# Side-chain changes in a minibinder against a bacterial DUF1844 protein

Target, a bacterial DUF1844 domain-containing protein, or possibly one domain of it: MDTPETEAAPLPEINFASFIFSLSTTAMYHFGDFPDPVTKESQRNLPAAKQTIDILSILKTKTEGNLDEQEKQMLDGILYELRMRFIKEMTNP

Starting binder, 86 residues: SKKKEILKKLREYLISQLEIYKSIIEYLLNDDDDDALKAYIRLYKFVFGVDDDDDTVKKYIISLFEAQIDFSLELLDELDKELDDD

Predicted starting complex, target first:
Amino acid sequence: MDTPETEAAPLPEINFASFIFSLSTTAMYHFGDFPDPVTKESQRNLPAAKQTIDILSILKTKTEGNLDEQEKQMLDGILYELRMRFIKEMTNP
Amino acid sequence: SKKKEILKKLREYLISQLEIYKSIIEYLLNDDDDDALKAYIRLYKFVFGVDDDDDTVKKYIISLFEAQIDFSLELLDELDKELDDD
Repeated sequence: MDTPETEAAPLPEINFASFIFSLSTTAMYHFGDFPDPVTKESQRNLPAAKQTIDILSILKTKTEGNLDEQEKQMLDGILYELRMRFIKEMTNP
Repeated sequence: SKKKEILKKLREYLISQLEIYKSIIEYLLNDDDDDALKAYIRLYKFVFGVDDDDDTVKKYIISLFEAQIDFSLELLDELDKELDDD
């Protein structure tokens, strides 16, 4: 009997959650969170991070009343975290 | 033309996003134990409601961005056909 579940990790669907997570990752990249492990260079770009946060804010406004509870809490939590991080970055040039 | 100019800008945007996704995967595969990585894994667990160990969650994140890369490559292929057609 060799019918294991077909994967160690199922391929995630392209849906609202994965889209929002990808945008949050793009913002984190622009904060410099993923430096090159060899050169140690990072791609810090605070204007791009703010642009990404603004996109998420537009999505929150345009999706109001159309998200389930999990989607709403996810988007609100991500926006809170990214906005707090942006303030921290503005005070630490 | 104006349409071609817009399509070229969209192509540049998609390429830049692909490079970001590949960088994230590369970072996750190097398995450094730093605070930014731990916070990023915790964010994924919160967002998707999973309670797996960190190595398993890294595989979930890699799979997510592999899917995003595949989708973006399909879009780039379609854009290249449009830009190649005069």

The site comprised a helical stretch of the target from Ala17 to His30, its flanking loops, and a second helical patch around Met74 and Ile78. The starting binder met it with three helices. All structures and outcomes below are a structural model's predictions and have not been checked by experiment. Each design was built from, and compared with, the best one so far, called the template.

## 1. Positions 46 and 64

With tyrosine in place of Phe46 and valine in place of Leu64, the design was predicted to bind about as well as the template, which was kept. Position 46, in helix 2, lost its marginal contact with target Gln73. In helix 3, Leu64 had rested on target Pro12 and Phe21, whereas the shorter valine only grazed Pro12. Binder Ala67 settled against that proline, perhaps compensating.

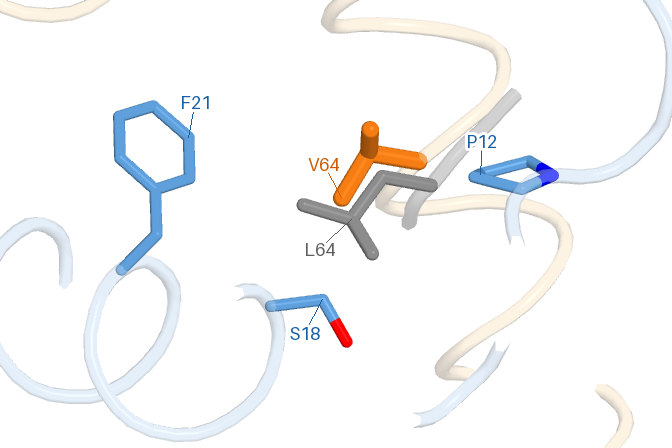
Valine in place of Leu64 near target Pro12, Ser18 and Phe21, with the old side chain gray, the new one orange and target residues blue. Dashes in these pictures mark polar contacts in a single prediction; a bond that most other predictions lack is treated as absent in the text.

## 2. Positions 44 and 68

Tryptophan in place of Tyr44 and serine in place of Gln68 gave a design predicted to bind worse, and both were dropped. Tyr44 had lain against target Phe21, and Gln68 had hydrogen-bonded to target Ser22. The new complex could not be modelled reliably, so crowding by tryptophan and the short reach of serine remained conjectures.

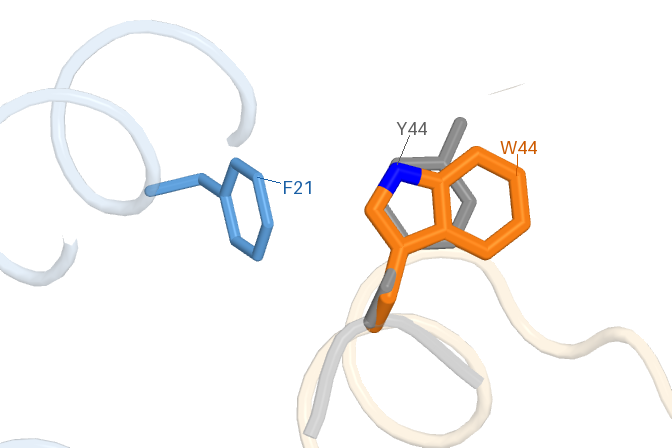
Tryptophan in place of Tyr44 beside target Phe21.

## 3. Positions 27 and 40

Predicted binding was essentially unchanged by tryptophan in place of Tyr27 and glutamate in place of Tyr40, so the template stood. Tryptophan preserved the packing on target Phe34. Glutamate kept tyrosine's contact with target Phe21 and hydrogen bond to Thr25 but no longer reached Met28 or Phe34. Hydrogen bonds to target Ser22 and Thr26 also disappeared, and the contacts did not explain why these losses were tolerated.

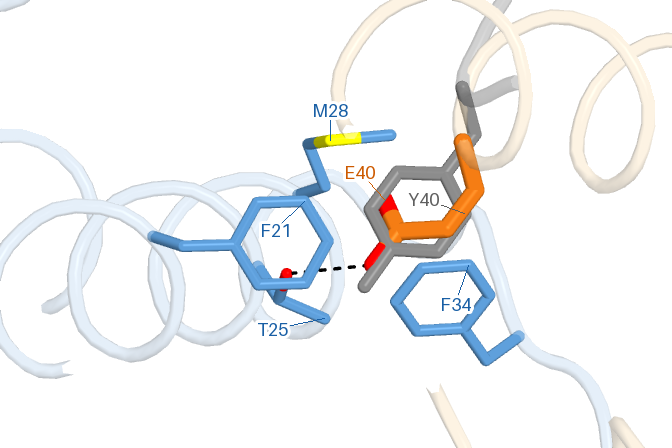
Glutamate in place of Tyr40 among target Phe21, Thr25, Met28 and Phe34.

## 4. Positions 46 and 63

Asparagine in place of Phe46 and methionine in place of Ser63 made little difference to predicted binding, and neither was kept. Asparagine found no stable partner. Methionine covered target Pro12, which serine had only brushed, but this extra nonpolar contact with the loop brought no evident benefit.

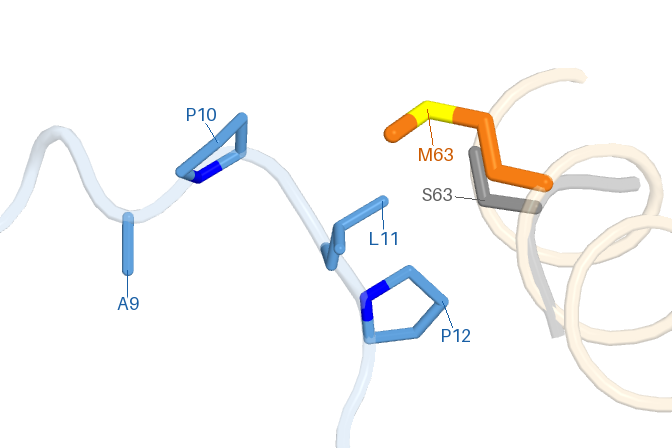
Methionine in place of Ser63 along target Ala9 to Pro12.

## 5. Positions 20 and 65

A design with valine in place of Ile20 and glutamine in place of Phe65 was predicted to bind much like the template and was set aside. Valine retained the contact with target Tyr29 and added Thr26. Phe65 had covered target Phe21, Ser22 and Thr25, while glutamine scarcely reached Phe21. Other binder residues around that ring may have cushioned the loss.

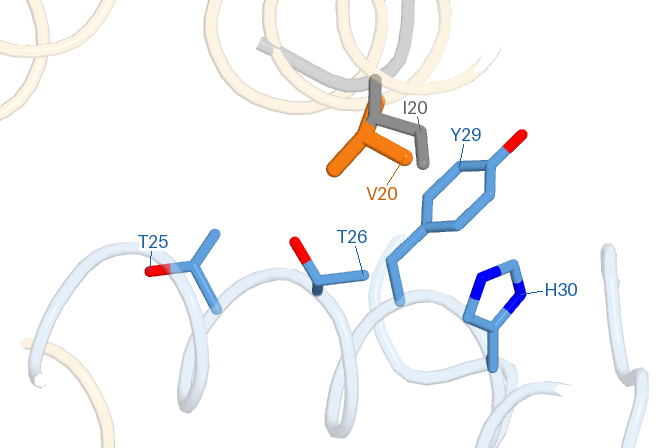
Valine in place of Ile20 near target Thr25, Thr26, Tyr29 and His30.

## 6. Positions 23 and 40

With lysine in place of Ser23 and leucine in place of Tyr40, the design was predicted to bind better and became the template. Lysine lay against target Tyr29, as serine had, and added a hydrogen bond to it. Leucine gave up the hydrogen bond to target Thr25 but still packed against Phe21, Thr25, Met28 and Phe34, a largely nonpolar surface that plausibly suited it. Binder Phe46 also came to rest on target Ile78. Neither change was tested alone.

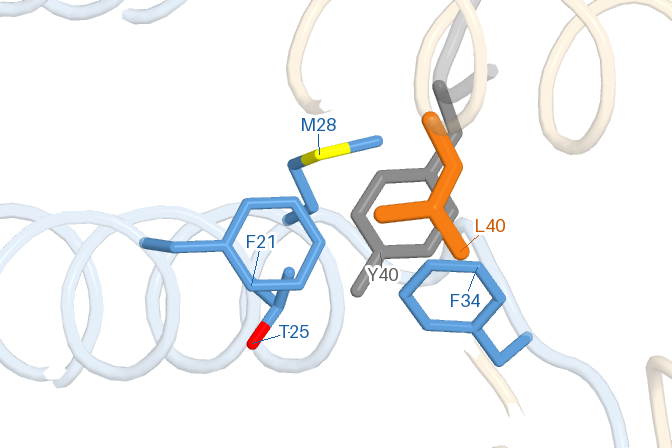
Leucine in place of Tyr40 among target Phe21, Thr25, Met28 and Phe34.

## 7. Positions 13, 21 and 72

Phenylalanine replaced Tyr13, histidine replaced Tyr21 and tyrosine replaced Ser72. The design was predicted to bind better, and all three were carried forward. Histidine hydrogen-bonded to target Ser22, which Tyr21 had merely skimmed. Tyr72 came just within reach of the same serine, while position 13 still had no lasting contact. Binder Gln68 gained a hydrogen bond to the backbone of target Ser18. The added polar contacts may have helped, though no change could be credited individually.

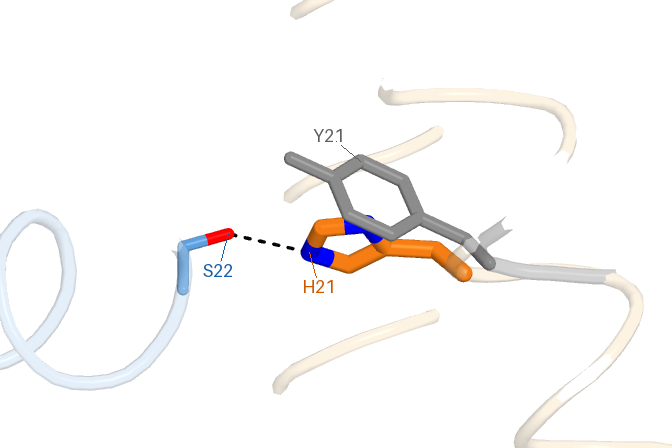
Histidine in place of Tyr21 beside target Ser22.

## 8. Positions 47 and 68

The design carrying glutamate in place of Val47 and threonine in place of Gln68 was predicted to bind worse and was discarded. Valine had sat among target Ala17, Phe21 and Met74. Glutamate placed a charge against Phe21, Met74 and Ile78, probably a costly setting for a group that prefers water. Threonine lost glutamine's backbone hydrogen bond and most of its contact with target Ile14. Either change could have been responsible.

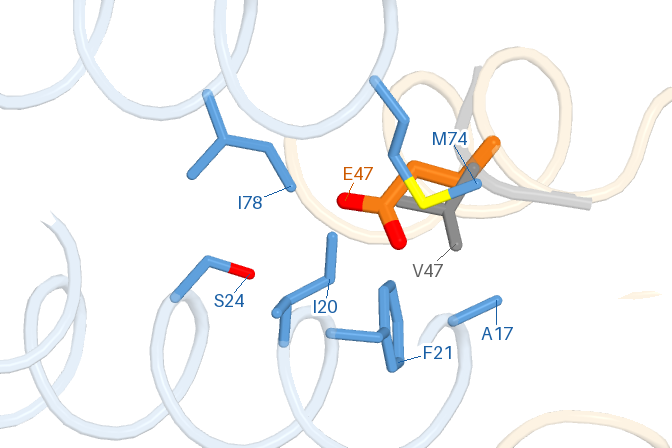
Glutamate in place of Val47 near target Ala17, Phe21, Met74 and Ile78.

## 9. Positions 36 and 39

Glycine in place of Ala36 and arginine in place of Ala39, both in helix 2, yielded a new template that was predicted to bind better. Glycine loosened alanine's packing on target Asp33 and Phe34. Whereas Ala39 had only grazed target Met28, arginine formed a salt bridge with Asp33. That attraction may have outweighed the nearby positive charge of target Arg85, although the two changes were not separated.

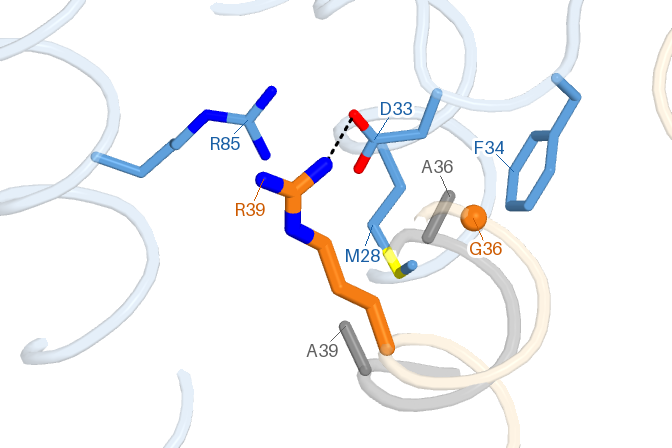
Glycine in place of Ala36 and arginine in place of Ala39 near target Met28, Asp33, Phe34 and Arg85.

## 10. Positions 26 and 46

Phenylalanine in place of Glu26 and proline in place of Phe46 left predicted binding about level, and the template was retained. The new ring packed against target Pro37 and Val38, where glutamate had hardly made contact. Proline, which tends to disturb helices, gave up the contacts with target Met74 and Ile78. Gain and loss may have cancelled.

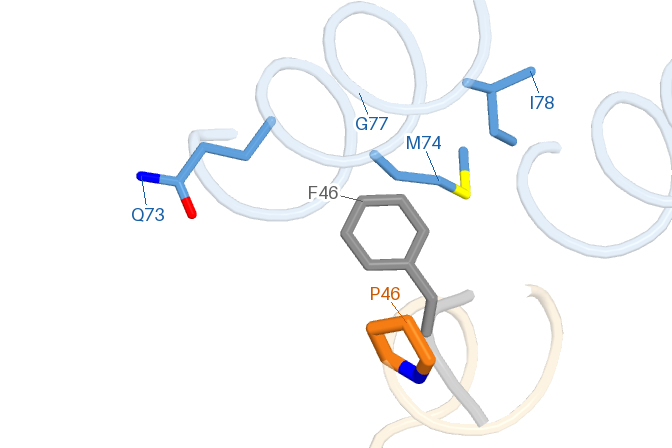
Proline in place of Phe46 near target Gln73, Met74, Gly77 and Ile78.

## 11. Positions 30, 44 and 65

With leucine in place of Asn30, phenylalanine in place of Tyr44 and tyrosine in place of Phe65, the design was predicted to bind worse and went no further. Leucine still touched target Pro37, and both rings still met target Phe21. Tyr65 exchanged packing on target Thr25 for a hydrogen bond. Helix 1 lost contacts with target Thr26, Tyr29 and Pro35, suggesting a shift that could not be traced to one change.

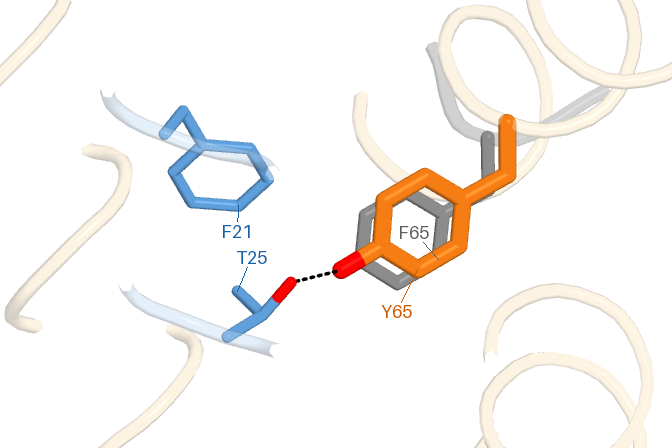
Tyrosine in place of Phe65 beside target Phe21 and Thr25.

## 12. Positions 17 and 27

Histidine in place of Gln17 and glutamine in place of Tyr27 produced a design predicted to bind worse, so neither was adopted. Histidine kept the hydrogen bond to target Thr26 and added one to Ser22. Tyrosine had packed against target Phe34 and Pro35, whereas glutamine bonded to their backbone and packed only against Phe34. Contact between binder Asn30 and target Pro37 also lapsed. The new hydrogen bonds perhaps failed to repay the lost packing.

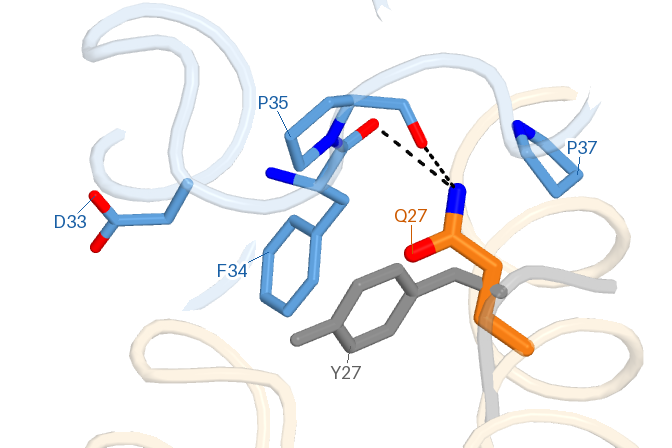
Glutamine in place of Tyr27 near target Asp33, Phe34, Pro35 and Pro37.

## 13. Position 30

Histidine in place of Asn30, in the loop after helix 1, had no clear effect on predicted binding and was not kept. Both side chains leaned on target Pro37, so the ring apparently offered little new.

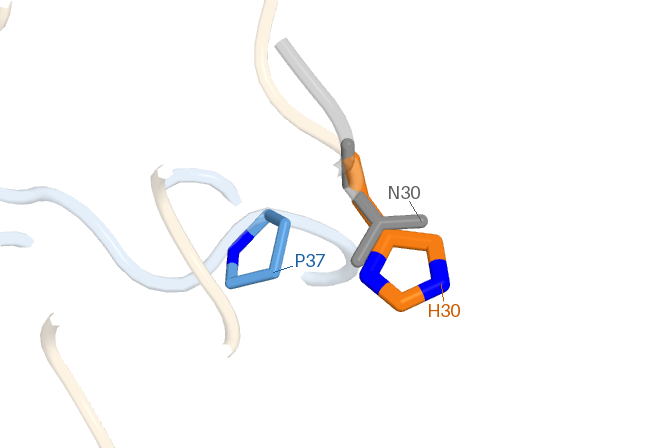
Histidine in place of Asn30 beside target Pro37.

## 14. Position 68

With leucine in place of Gln68 as its only change, the design was predicted to bind better and took over as the template. Leucine surrendered the hydrogen bond to the backbone of target Ser18, but kept the contact with Ile14 and added packing on Ser22. Binder His21 also packed against that serine. Nonpolar bulk seemed more useful here than a hydrogen bond, consistent with the poorer predictions for designs containing serine or threonine at this position.

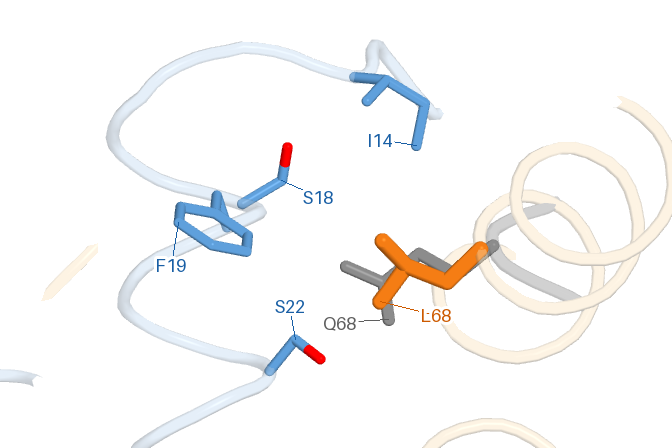
Leucine in place of Gln68 near target Ile14, Ser18, Phe19 and Ser22.

## 15. Positions 30 and 66

Alanine in place of Asn30 and lysine in place of Glu66 were predicted to leave binding much as it was, and the template stayed. Even alanine reached target Pro37. Position 66 made no persistent target contact with either charge, which probably explained its indifference.

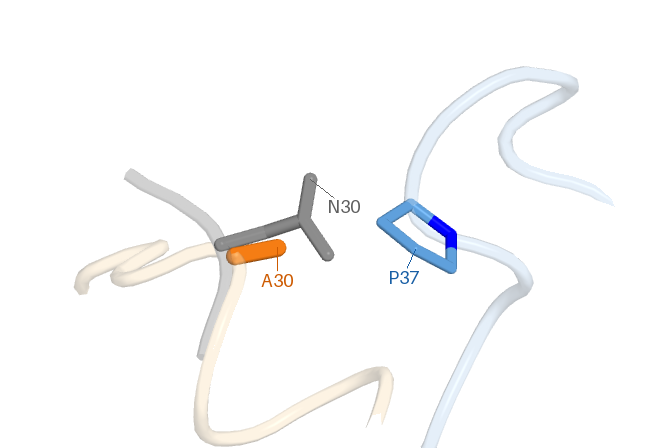
Alanine in place of Asn30 beside target Pro37.

## 16. Positions 24 and 26

A design with valine in place of Ile24 and lysine in place of Glu26 was predicted to bind about equally well and was not carried forward. Valine kept the contacts with target Thr25 and Phe34 but lost Tyr29. Lysine packed against target Pro37 and formed a salt bridge with Asp36, possibly offsetting that loss.

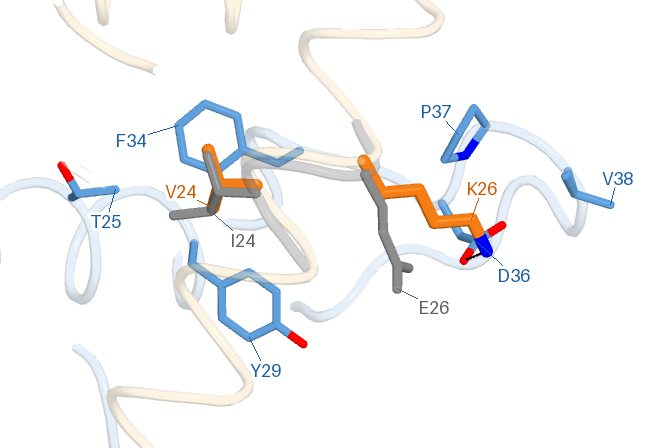
Valine in place of Ile24 and lysine in place of Glu26 near target Thr25, Tyr29, Phe34, Asp36 and Pro37.

## The final design and the target's preferences

Design 14 was the best overall: SKKKEILKKLREFLISQLEIHKKIIEYLLNDDDDDGLKRLIRLYKFVFGVDDDDDTVKKYIISLFEALIDFYLELLDELDKELDDD

It combined the changes from designs 6, 7, 9 and 14. Its interface was modelled with confidence, and it was predicted to bind far better than the starting binder.

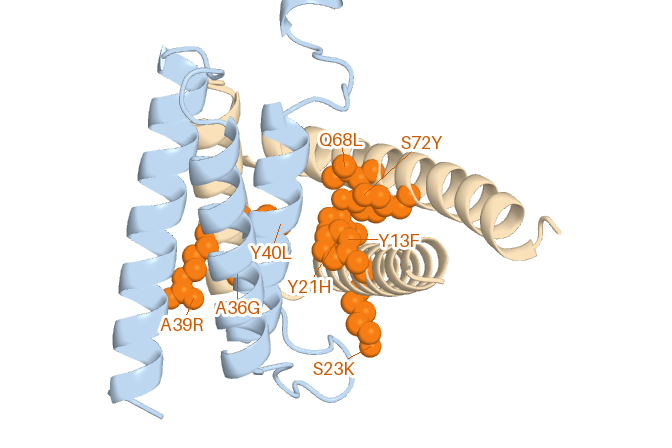
The final complex, with the target pale blue, the binder pale orange and side chains that differ from the start shown as orange spheres.

The predictions favored a nonpolar core around target Phe21, formed by binder Leu40, Leu43, Tyr44, Val47, Phe48, Ile61, Leu64 and Phe65. Binder Ile20, Ile24 and Tyr27 extended the packing across target Tyr29, Phe34 and Pro35. Leucine at binder position 68, against target Ile14 and Ser22, was the only gain isolated to one change.

Polar side chains were favored beside this core: binder Gln17, His21 and Tyr72 hydrogen-bonded to target Ser22, Gln17 also to Thr26, and Arg39 paired with target Asp33. Binder positions 46 and 66 appeared permissive, as did position 30 for histidine or alanine.

The predictions argued against a charge at binder position 47, short polar residues at 68, replacing Tyr44, and trading the aromatic ring at 27 for hydrogen bonds, although each of these was tested only alongside other changes.